# Nanobody edits against a tail assembly chaperone protein

Target, a tail assembly chaperone protein: MREAKTITLQDGERKFTFSIKPMSALKAERWLIRAAFALGGGLSSLTKDADATEIVKALSSVDYDKVAPLWDELLSCCEIVQGGATIPVDADTLDGKIDYPTTVFLLKAAAVQANFGFFGKGGFSHFLSTMRGVLTS

Starting nanobody (both chains are numbered sequentially): QVQLVESGGGLVQAGGSLRLSCAASGSGFIPDNAGWYRQAPGKQRELVATISFGGITNYADSVKGRFTISRDNAKNTVYLQMNSLKPEDTAVYYCRHTGIFEDDGPDYWGQGTQVTVSS

Predicted starting complex, target first:
């Protein structure tokens, strides 16, 4: 079982610490397949060296209805660490606590990195392209 | 593979200013933490300033109020603005990039740029 990873992000003048627990192997595999199909032709716009932020940008440029569940699943890996307790990340906690959309973007990128960073730089985009080709051929 | 290229070093009079740049080449934006370190002759390499992926900055006590670290993610570049320079700031300055999580990830160093502050 993969260990949770910790990151602290700035949101204006405030700091928030997040704990991110990678998805199970099966959930991660299903997520990757769904991401590859959601990107579709957009996979050709990713560089071979694409990192987590470039992946988030690519998924953010496709039809929202296709990607909204993917973001919900990634964000559900996250908790805010506050005062010795943890608070689940979801739309209500983000709307109630986070002021800047760039913080949400960075958290999504961190969640992608936590879940799929084992591929190394560029390996994530290469894996998605390979899966897309296999599944569509 | 990421390569880090420092620039902006040189000779400057005490009280002057320099701006160091550290450009990441060979790839696009990196979700990482960055920092500047320095090593004076005969001394150990020491931390100068850090900036996290989320924008949190920290400074060595010896440079607080005089140095400012910043980053421009669109250019994959990290900066160190050095004001009110002193002869004791003379050193080779190195940039460093590490993974975004507190205890793992890649660790890259630049080759360094010389800063010399004359009295």
């Amino acid at each position: 079982m993969r260990e949770a990873k910790t990151i602290t992000l700035q949101d204006g003048e405030r700091k928030f610490t997040f704990s991110i627990k990678p998805m199970s192997a099966l959930k991660a595999e299903r997520w990757l397949i769904r991401a590859a199909f959601a990107l579709g032709g957009g996979l050709s716009s990713l560089t071979k060296d694409a990192d987590a932020t470039e992946i988030v940008k690519a998924l953010s440029s496709v039809d929202y209805d296709k990607v909204a569940p993917l973001w919900d699943e990634l964000l559900s890996c996250c908790e805010i660490v506050q005062g010795g307790a943890t608070i689940p990340v979801d739309a209500d906690t983000l709307d109630g606590k986070i002021d800047y959309p760039t913080t949400v973007f960075l958290l999504k990128a961190a969640a992608v990195q936590a879940n799929f960073g084992f591929f190394g730089k560029g390996g994530f985009s290469h894996f998605l392209s390979t899966m897309r080709g296999v599944l569509t051929s | 593979q990421v390569q880090l290229v420092e620039s902006g070093g040189g000779l400057v009079q005490a009280g002057g200013s320099l701006r160091l740049s550290c450009a990441a080449s060979g790839s696009g934006f990196i979700p990482d933490n960055a920092g500047w370190y320095r090593q004076a002759p005969g001394k150990q390499r020491e931390l100068v300033a850090t900036i996290s992926f989320g924008g949190i900055t920290n400074y060595a006590d010896s440079v607080k109020g005089r140095f400012t670290i910043s980053r421009d993610n669109a250019k994959n570049t990290v900066y160190l603005q050095m004001n009110s320079l002193k002869p004791e700031d003379t050193a080779v300055y190195y940039c460093r990039h590490t993974g975004i999580f507190e205890d793992d990830g890649p660790d890259y160093w630049g080759q360094g740029t010389q800063v010399t502050v004359s009295s």

Every structure and effect described here is a computed prediction, with nothing measured.

## Contacts across the CDR loops

The first candidate changes the binder's Gly55 to Phe in CDR2 and Phe101 to Ile in CDR3. With these edits, the binder is expected to bind far less avidly, and the model cannot place it reliably. In the starting design, Gly55 has no consistent partner, while Phe101 lies between a target strand (Lys5, Thr6, Ile7) and helix (Ala110, Gln113, Ala114). Ile may be too small to fill that space, though the new bulk at 55 could also matter. The starting design remains the baseline, the best design so far.

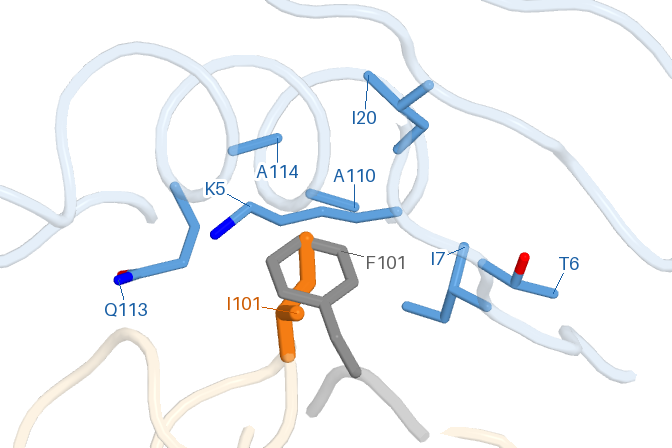
Phe101 to Ile, with the old side chain gray, the new one orange and target residues, including Ile7, Ala110 and Ala114, blue. Each close-up shows one of several predicted models, with close polar atoms joined by dashes; the discussion ignores those that don't recur across predictions.

Changing Phe29 to Tyr in CDR1, with Ile100 to Leu and Glu102 to Ile in CDR3, leaves a predicted weaker binder. Position 29 stays peripheral, Leu100 keeps the same target partners (Ile7, Ala110, Gln113), and Ile102 retains the backbone hydrogen bond to target Thr6 while also reaching Ile7. The binder's Phe53 trades target Ile7 for Thr53. That exchange of a nonpolar partner may cost something, but the contacts offer no clear explanation. The baseline stands.

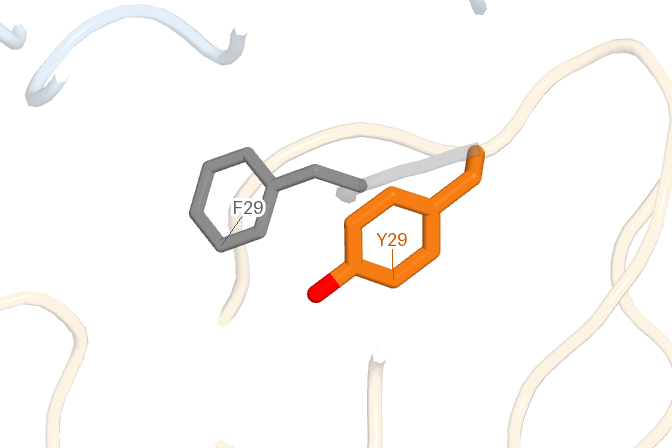
Phe29 to Tyr, with the old binder laid onto the new pose and no target residue near enough to draw.

The next candidate carries Gly28 to His in CDR1 and Gly55 to Asn in CDR2. Between it and the baseline, the better predicted binder is the candidate. Gly28 only grazes target Lys121, whereas His28 rests against target Asp49 and hydrogen-bonds to its backbone. Asn55 brushes target Gln10 and Leu106. In CDR3, Asp103 gains a salt bridge to target Lys5, while Glu102 loses its hold on target Thr6 and Ile100 leaves target Ile7. The new polar contacts plausibly outweigh the losses, although neither edit can be credited alone. Both are carried forward.

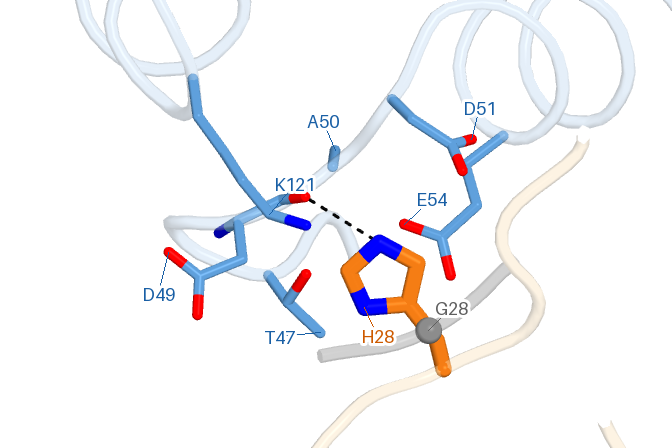
Gly28 to His, near target Asp49, Asp51, Glu54 and Lys121.

For Ile30 to Leu in CDR1 with Asp104 to Leu in CDR3, the computed verdict is detrimental. The binder repositions, and Leu30 goes from Ile's glancing contact with target Asp51 to lying against target Thr53, Val56, Phe105 and Ala109. Leu104 meets target Gln113 and Phe118 but cannot keep Asp's salt bridge to target Lys5. His28 also loses its hydrogen bond. The added hydrophobic contact apparently fails to pay for the lost polar pairings, and both edits are dropped.

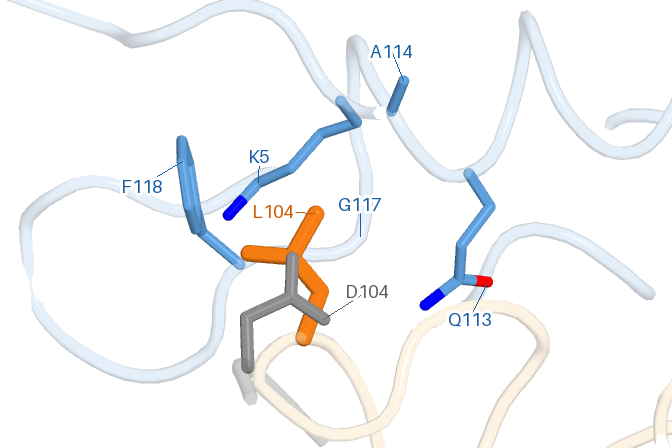
Asp104 to Leu, with target Lys5, Gln113 and Phe118.

If Phe29 goes to Thr, Ile56 to Tyr and Ile100 to His, one edit in each CDR, the binder is expected to bind far worse. No dependable bound arrangement emerges, so only the old contacts are informative. Phe29 is marginal, Ile56 covers target Thr8, Gln10 and Lys15, and Ile100 sits against target Ala110 and Gln113. More polar rings may fit these two Ile sites poorly, but the effects cannot be separated. The baseline is unchanged.

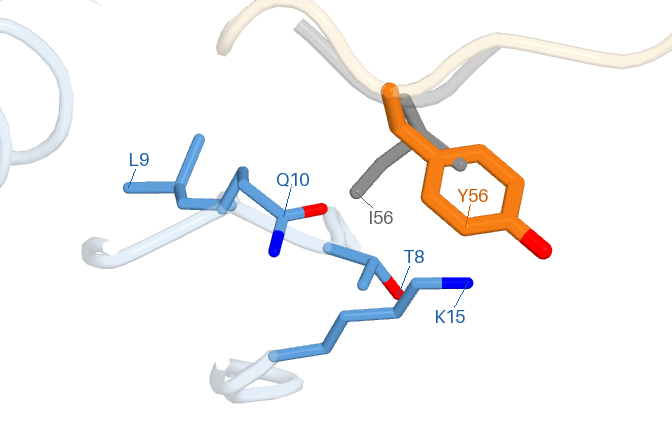
Ile56 to Tyr, laid onto the earlier design's pose, beside target Thr8, Leu9, Gln10 and Lys15.

## CDR1 and CDR2 along the helices and strands

In the model, Pro31 to Phe with Asp32 to Thr, both in CDR1, makes the binder bind better. Pro31 rests only on target Thr53. As the binder settles into a new position, Phe31 spreads over target Ala52, Thr53, Val56 and Ala109, a largely nonpolar helical surface that suits a broad ring. His28 gives up its bond to target Asp49. Position 32 has no lasting contact as either residue, so the ring is the likelier source of the gain, though removing a charge could contribute. This candidate becomes the baseline.

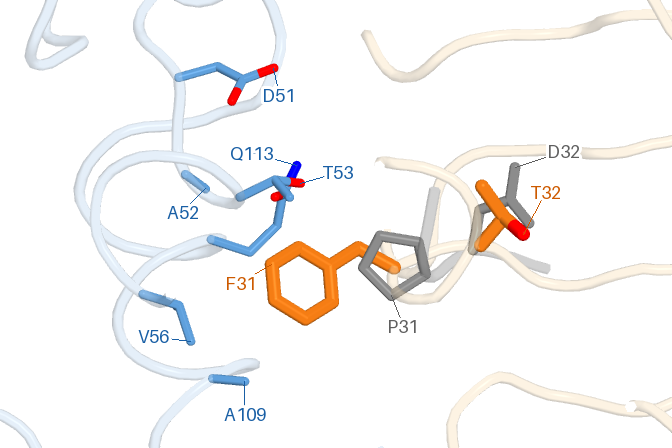
Pro31 to Phe and Asp32 to Thr, with target Ala52, Thr53, Val56 and Ala109.

With Phe31 to Gln, Ile56 to Met and Ile100 to Leu, the predicted binding is far less avid. Gln31 hydrogen-bonds to target Asp51 but abandons the helical patch. Met56 only skims target Gln10, and Leu100 loses target Ala110. The binder moves, gaining some contacts through Ile30 and Phe53 but breaking the backbone hydrogen bond from its Gly54 to target Gln10. A hydrogen bond at 31 seems a poor exchange for the buried ring, with the other edits possibly adding to the cost. None is kept.

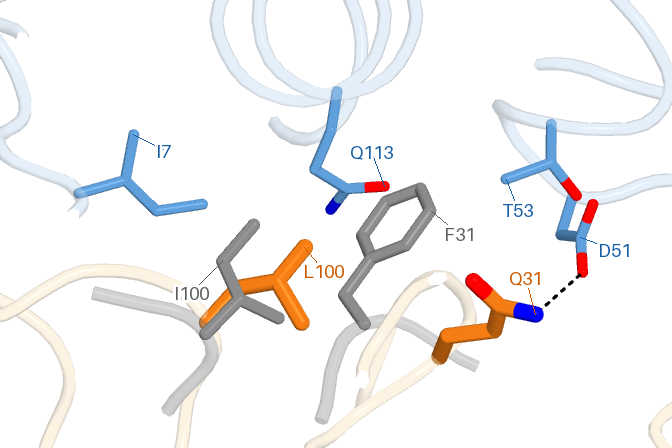
Phe31 to Gln and Ile100 to Leu, with the old binder laid onto the new pose, near target Ile7, Asp51, Thr53 and Gln113.

Phe53 to Leu in CDR2, together with Gly105 to Ala in CDR3, leaves the binder weaker by prediction. Phe53 spans target Ile7, Leu9 and Leu106, a hydrophobic cluster where strand meets helix, and Leu reaches only Leu106. Position 105 swaps a faint contact with target Phe119 for a firmer one with Lys121, and the binder's Phe29 gains a backbone hydrogen bond to target Thr53. Neither appears to compensate, which suggests the cluster needs reach as well as hydrophobicity. The baseline stays.

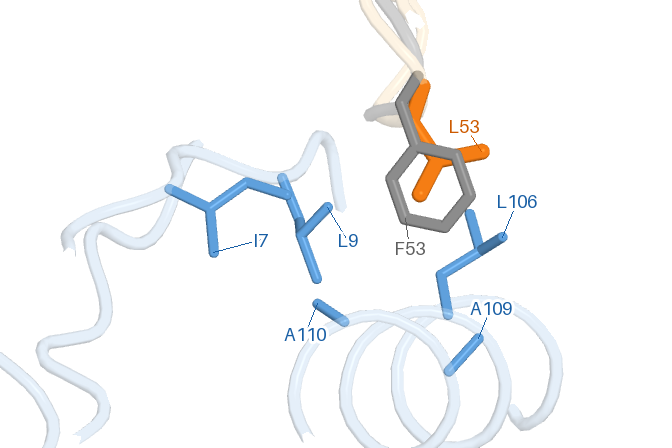
Phe53 to Leu, among target Ile7, Leu9, Leu106, Ala109 and Ala110.

Another candidate pairs His28 to Arg with Ile56 to Ser. Neither it nor the baseline is clearly the better predicted binder. His28 by now hydrogen-bonds to target Glu54, and Arg turns this into a salt bridge, though close to the like charge of target Lys57. Ser56 retains only a light touch on target Gln10. Elsewhere, Glu102 regains its backbone bond to target Thr6, while Gly54 loses its bond to target Gln10 and Phe31 leaves target Val56. Gains and losses may cancel, and the baseline is retained.

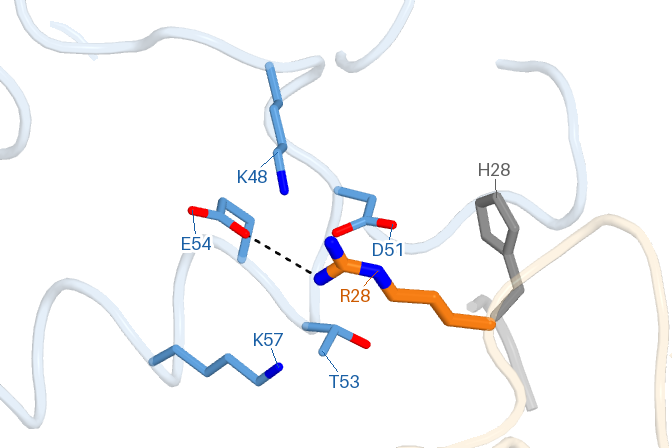
His28 to Arg, with the old binder laid onto the new pose, near target Thr53, Glu54 and Lys57.

The modelled verdict on Gly54 to Ser with Ile56 to Val, both in CDR2, is detrimental. Ser54 grazes target Gln10 and Leu106 without making glycine's backbone hydrogen bond, and the shorter Val56 keeps target Gln10 but loses Thr8 and Lys15. Both changes loosen the hold on the strands. The previous candidate absorbs similar losses, however, perhaps through its gains elsewhere, so these contacts are only a partial explanation. Both edits are set aside.

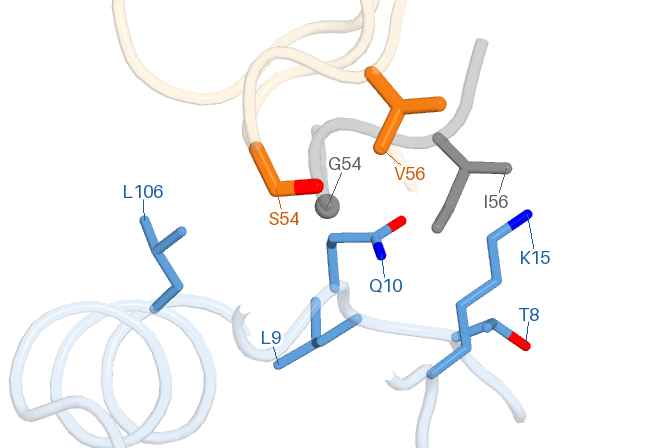
Ile56 to Val and Gly54 to Ser, beside target Thr8, Gln10, Lys15 and Leu106.

## CDR3 between strand and helix

If Phe101 becomes Thr and Pro106 becomes Ser, both in CDR3, the binder is expected to bind far worse. In the baseline, Phe101 contacts target Lys5, Thr6, Ile7, Ile20, Ala110, Gln113 and Ala114, of which Thr keeps just Lys5. Ser106 also loses proline's contact with target Phe118 and Phe119. Each edit exchanges a nonpolar ring for a small polar side chain, probably leaving hydrophobic target surface uncovered. The baseline holds.

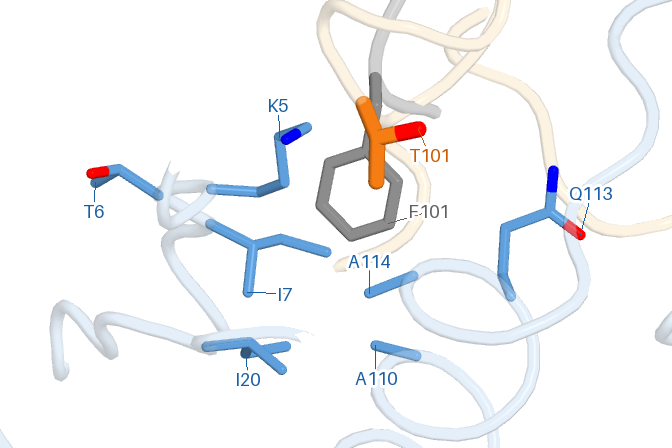
Phe101 to Thr, with target Lys5, Ile7, Ile20, Ala110 and Ala114.

Ile100 to Leu with Phe101 to Ser makes the binder bind far worse in the model. Leu100 preserves the contacts with target Ile7, Ala110 and Gln113, and the binder's Phe53 adds target Ala109, but Ser101 scarcely reaches even target Lys5. Ile, Thr and Ser at 101 each accompany a large drop, with a different companion edit each time. The missing Phe ring is therefore the most likely common cause. These edits are discarded too.

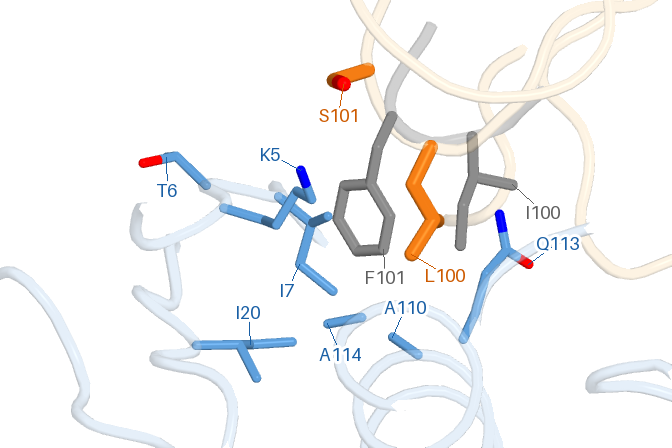
Phe101 to Ser and Ile100 to Leu, with target Lys5, Ile7, Ala110 and Gln113.

## The rim and centre of the interface

With Ala34 to Asn in CDR1, Asn55 to Gly in CDR2 and Asp107 to Ser in CDR3, the binder is predicted to bind more avidly. Positions 34 and 107 have no regular target partner before or after, and Gly55 still brushes target Gln10 while losing Asn's faint contact with target Leu106. The binder's Asp104 gains a hydrogen bond to target Gln113, and Phe31 leaves target Val56. Direct contacts explain little here, so the effect may come through loop shape or charge. All three edits enter the baseline.

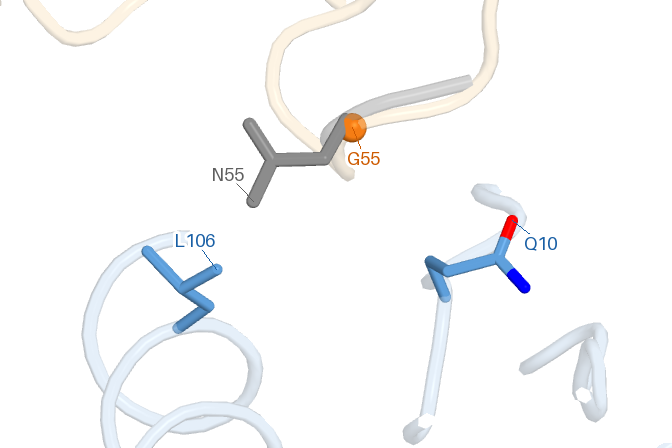
Asn55 to Gly, next to target Gln10 and Leu106.

Within CDR1, His28 to Gly, Phe31 to Pro and Thr32 to Pro leave a predicted weaker binder. Position 28 is marginal either way, and 32 remains out of contact. Pro31 touches only target Leu106, where Phe covers target Ala52, Thr53, Ala109 and Gln113. The binder's Phe29 and Ile30 pick up contacts, but Ser27 loses its backbone hydrogen bond to target Thr53 and Ile100 leaves target Ile7. The result again fits a preference for Phe at 31, although the prolines may also distort the loop. The baseline is kept.

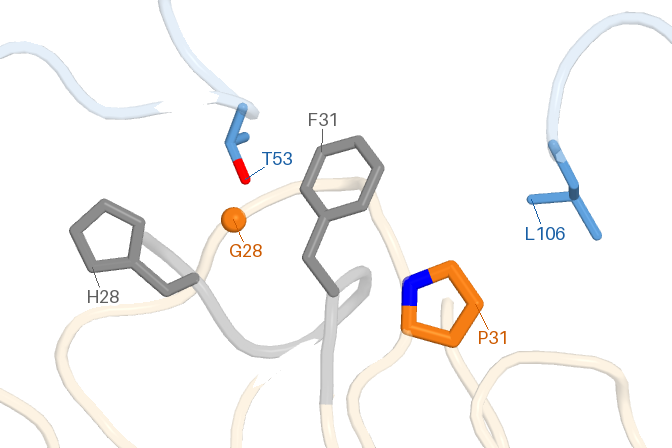
Phe31 to Pro and His28 to Gly, with the old binder laid onto the new pose, near target Thr53 and Leu106.

A further candidate combines Phe53 to Gly and Ile56 to Asp in CDR2 with Ile100 to Tyr in CDR3. Of the two designs, the baseline is by far the better predicted binder. The candidate docks differently and makes several polar contacts: Gly53 forms a backbone hydrogen bond with target Gln10, Asp56 a salt bridge with target Lys15, and Tyr100 hydrogen bonds with target Thr53. However, position 53 no longer covers target Ile7, Leu9, Leu106 and Ala110, position 100 leaves target Ile7 and Ala110, and Phe31 slips off target Ala52 and Thr53. The polar bonds apparently cannot replace that nonpolar burial, and the edits are dropped.

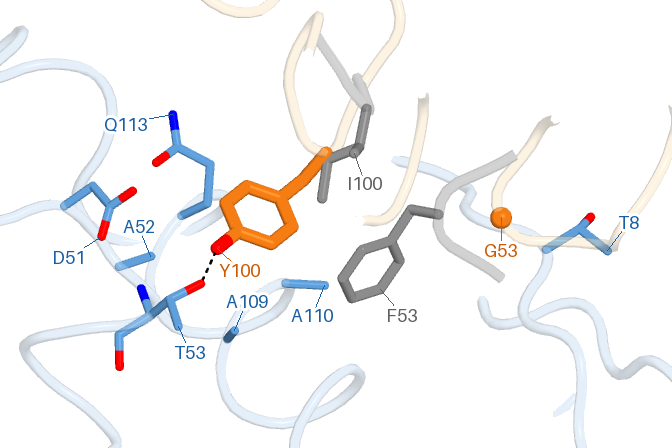
Ile100 to Tyr and Phe53 to Gly, with target Thr8, Ala52, Thr53, Ala109 and Gln113.

## The resulting interface

The best design overall carries Gly28 to His, Pro31 to Phe, Asp32 to Thr, Ala34 to Asn and Asp107 to Ser, with position 55 back at Gly. It is predicted to bind far better than the starting nanobody, and its interface is modelled with confidence.

Its sequence: QVQLVESGGGLVQAGGSLRLSCAASGSHFIFTNNGWYRQAPGKQRELVATISFGGITNYADSVKGRFTISRDNAKNTVYLQMNSLKPEDTAVYYCRHTGIFEDDGPSYWGQGTQVTVSS

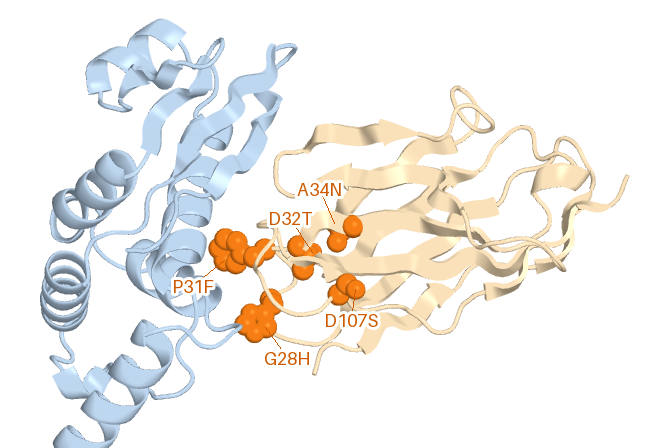
The whole final complex, with the target pale blue, the binder pale orange and side chains that differ from the start as orange spheres.

The predictions favor three aromatic anchors on the binder. Phe101 fits between target Ile7 and the helix bearing Ala110 and Ala114, Phe53 covers target Ile7, Leu9, Leu106 and Ala110, and Phe31 lies over target Ala52, Thr53, Ala109 and Gln113. Branched, nonpolar Ile100 supports them against target Ile7 and Ala110. Ile56 suits the strands around target Thr8, Gln10 and Lys15, though Ser is tolerated there alongside Arg28.

Around this core, the favored design has backbone hydrogen bonds from Ser27 to target Thr53 and from Gly54 to target Gln10, plus a hydrogen bond from Asp104 to target Gln113. Because every candidate combines edits, these preferences are inferences. The predictions argue most consistently against shrinking the three Phe side chains or making them polar, even when a new hydrogen bond or salt bridge comes in exchange.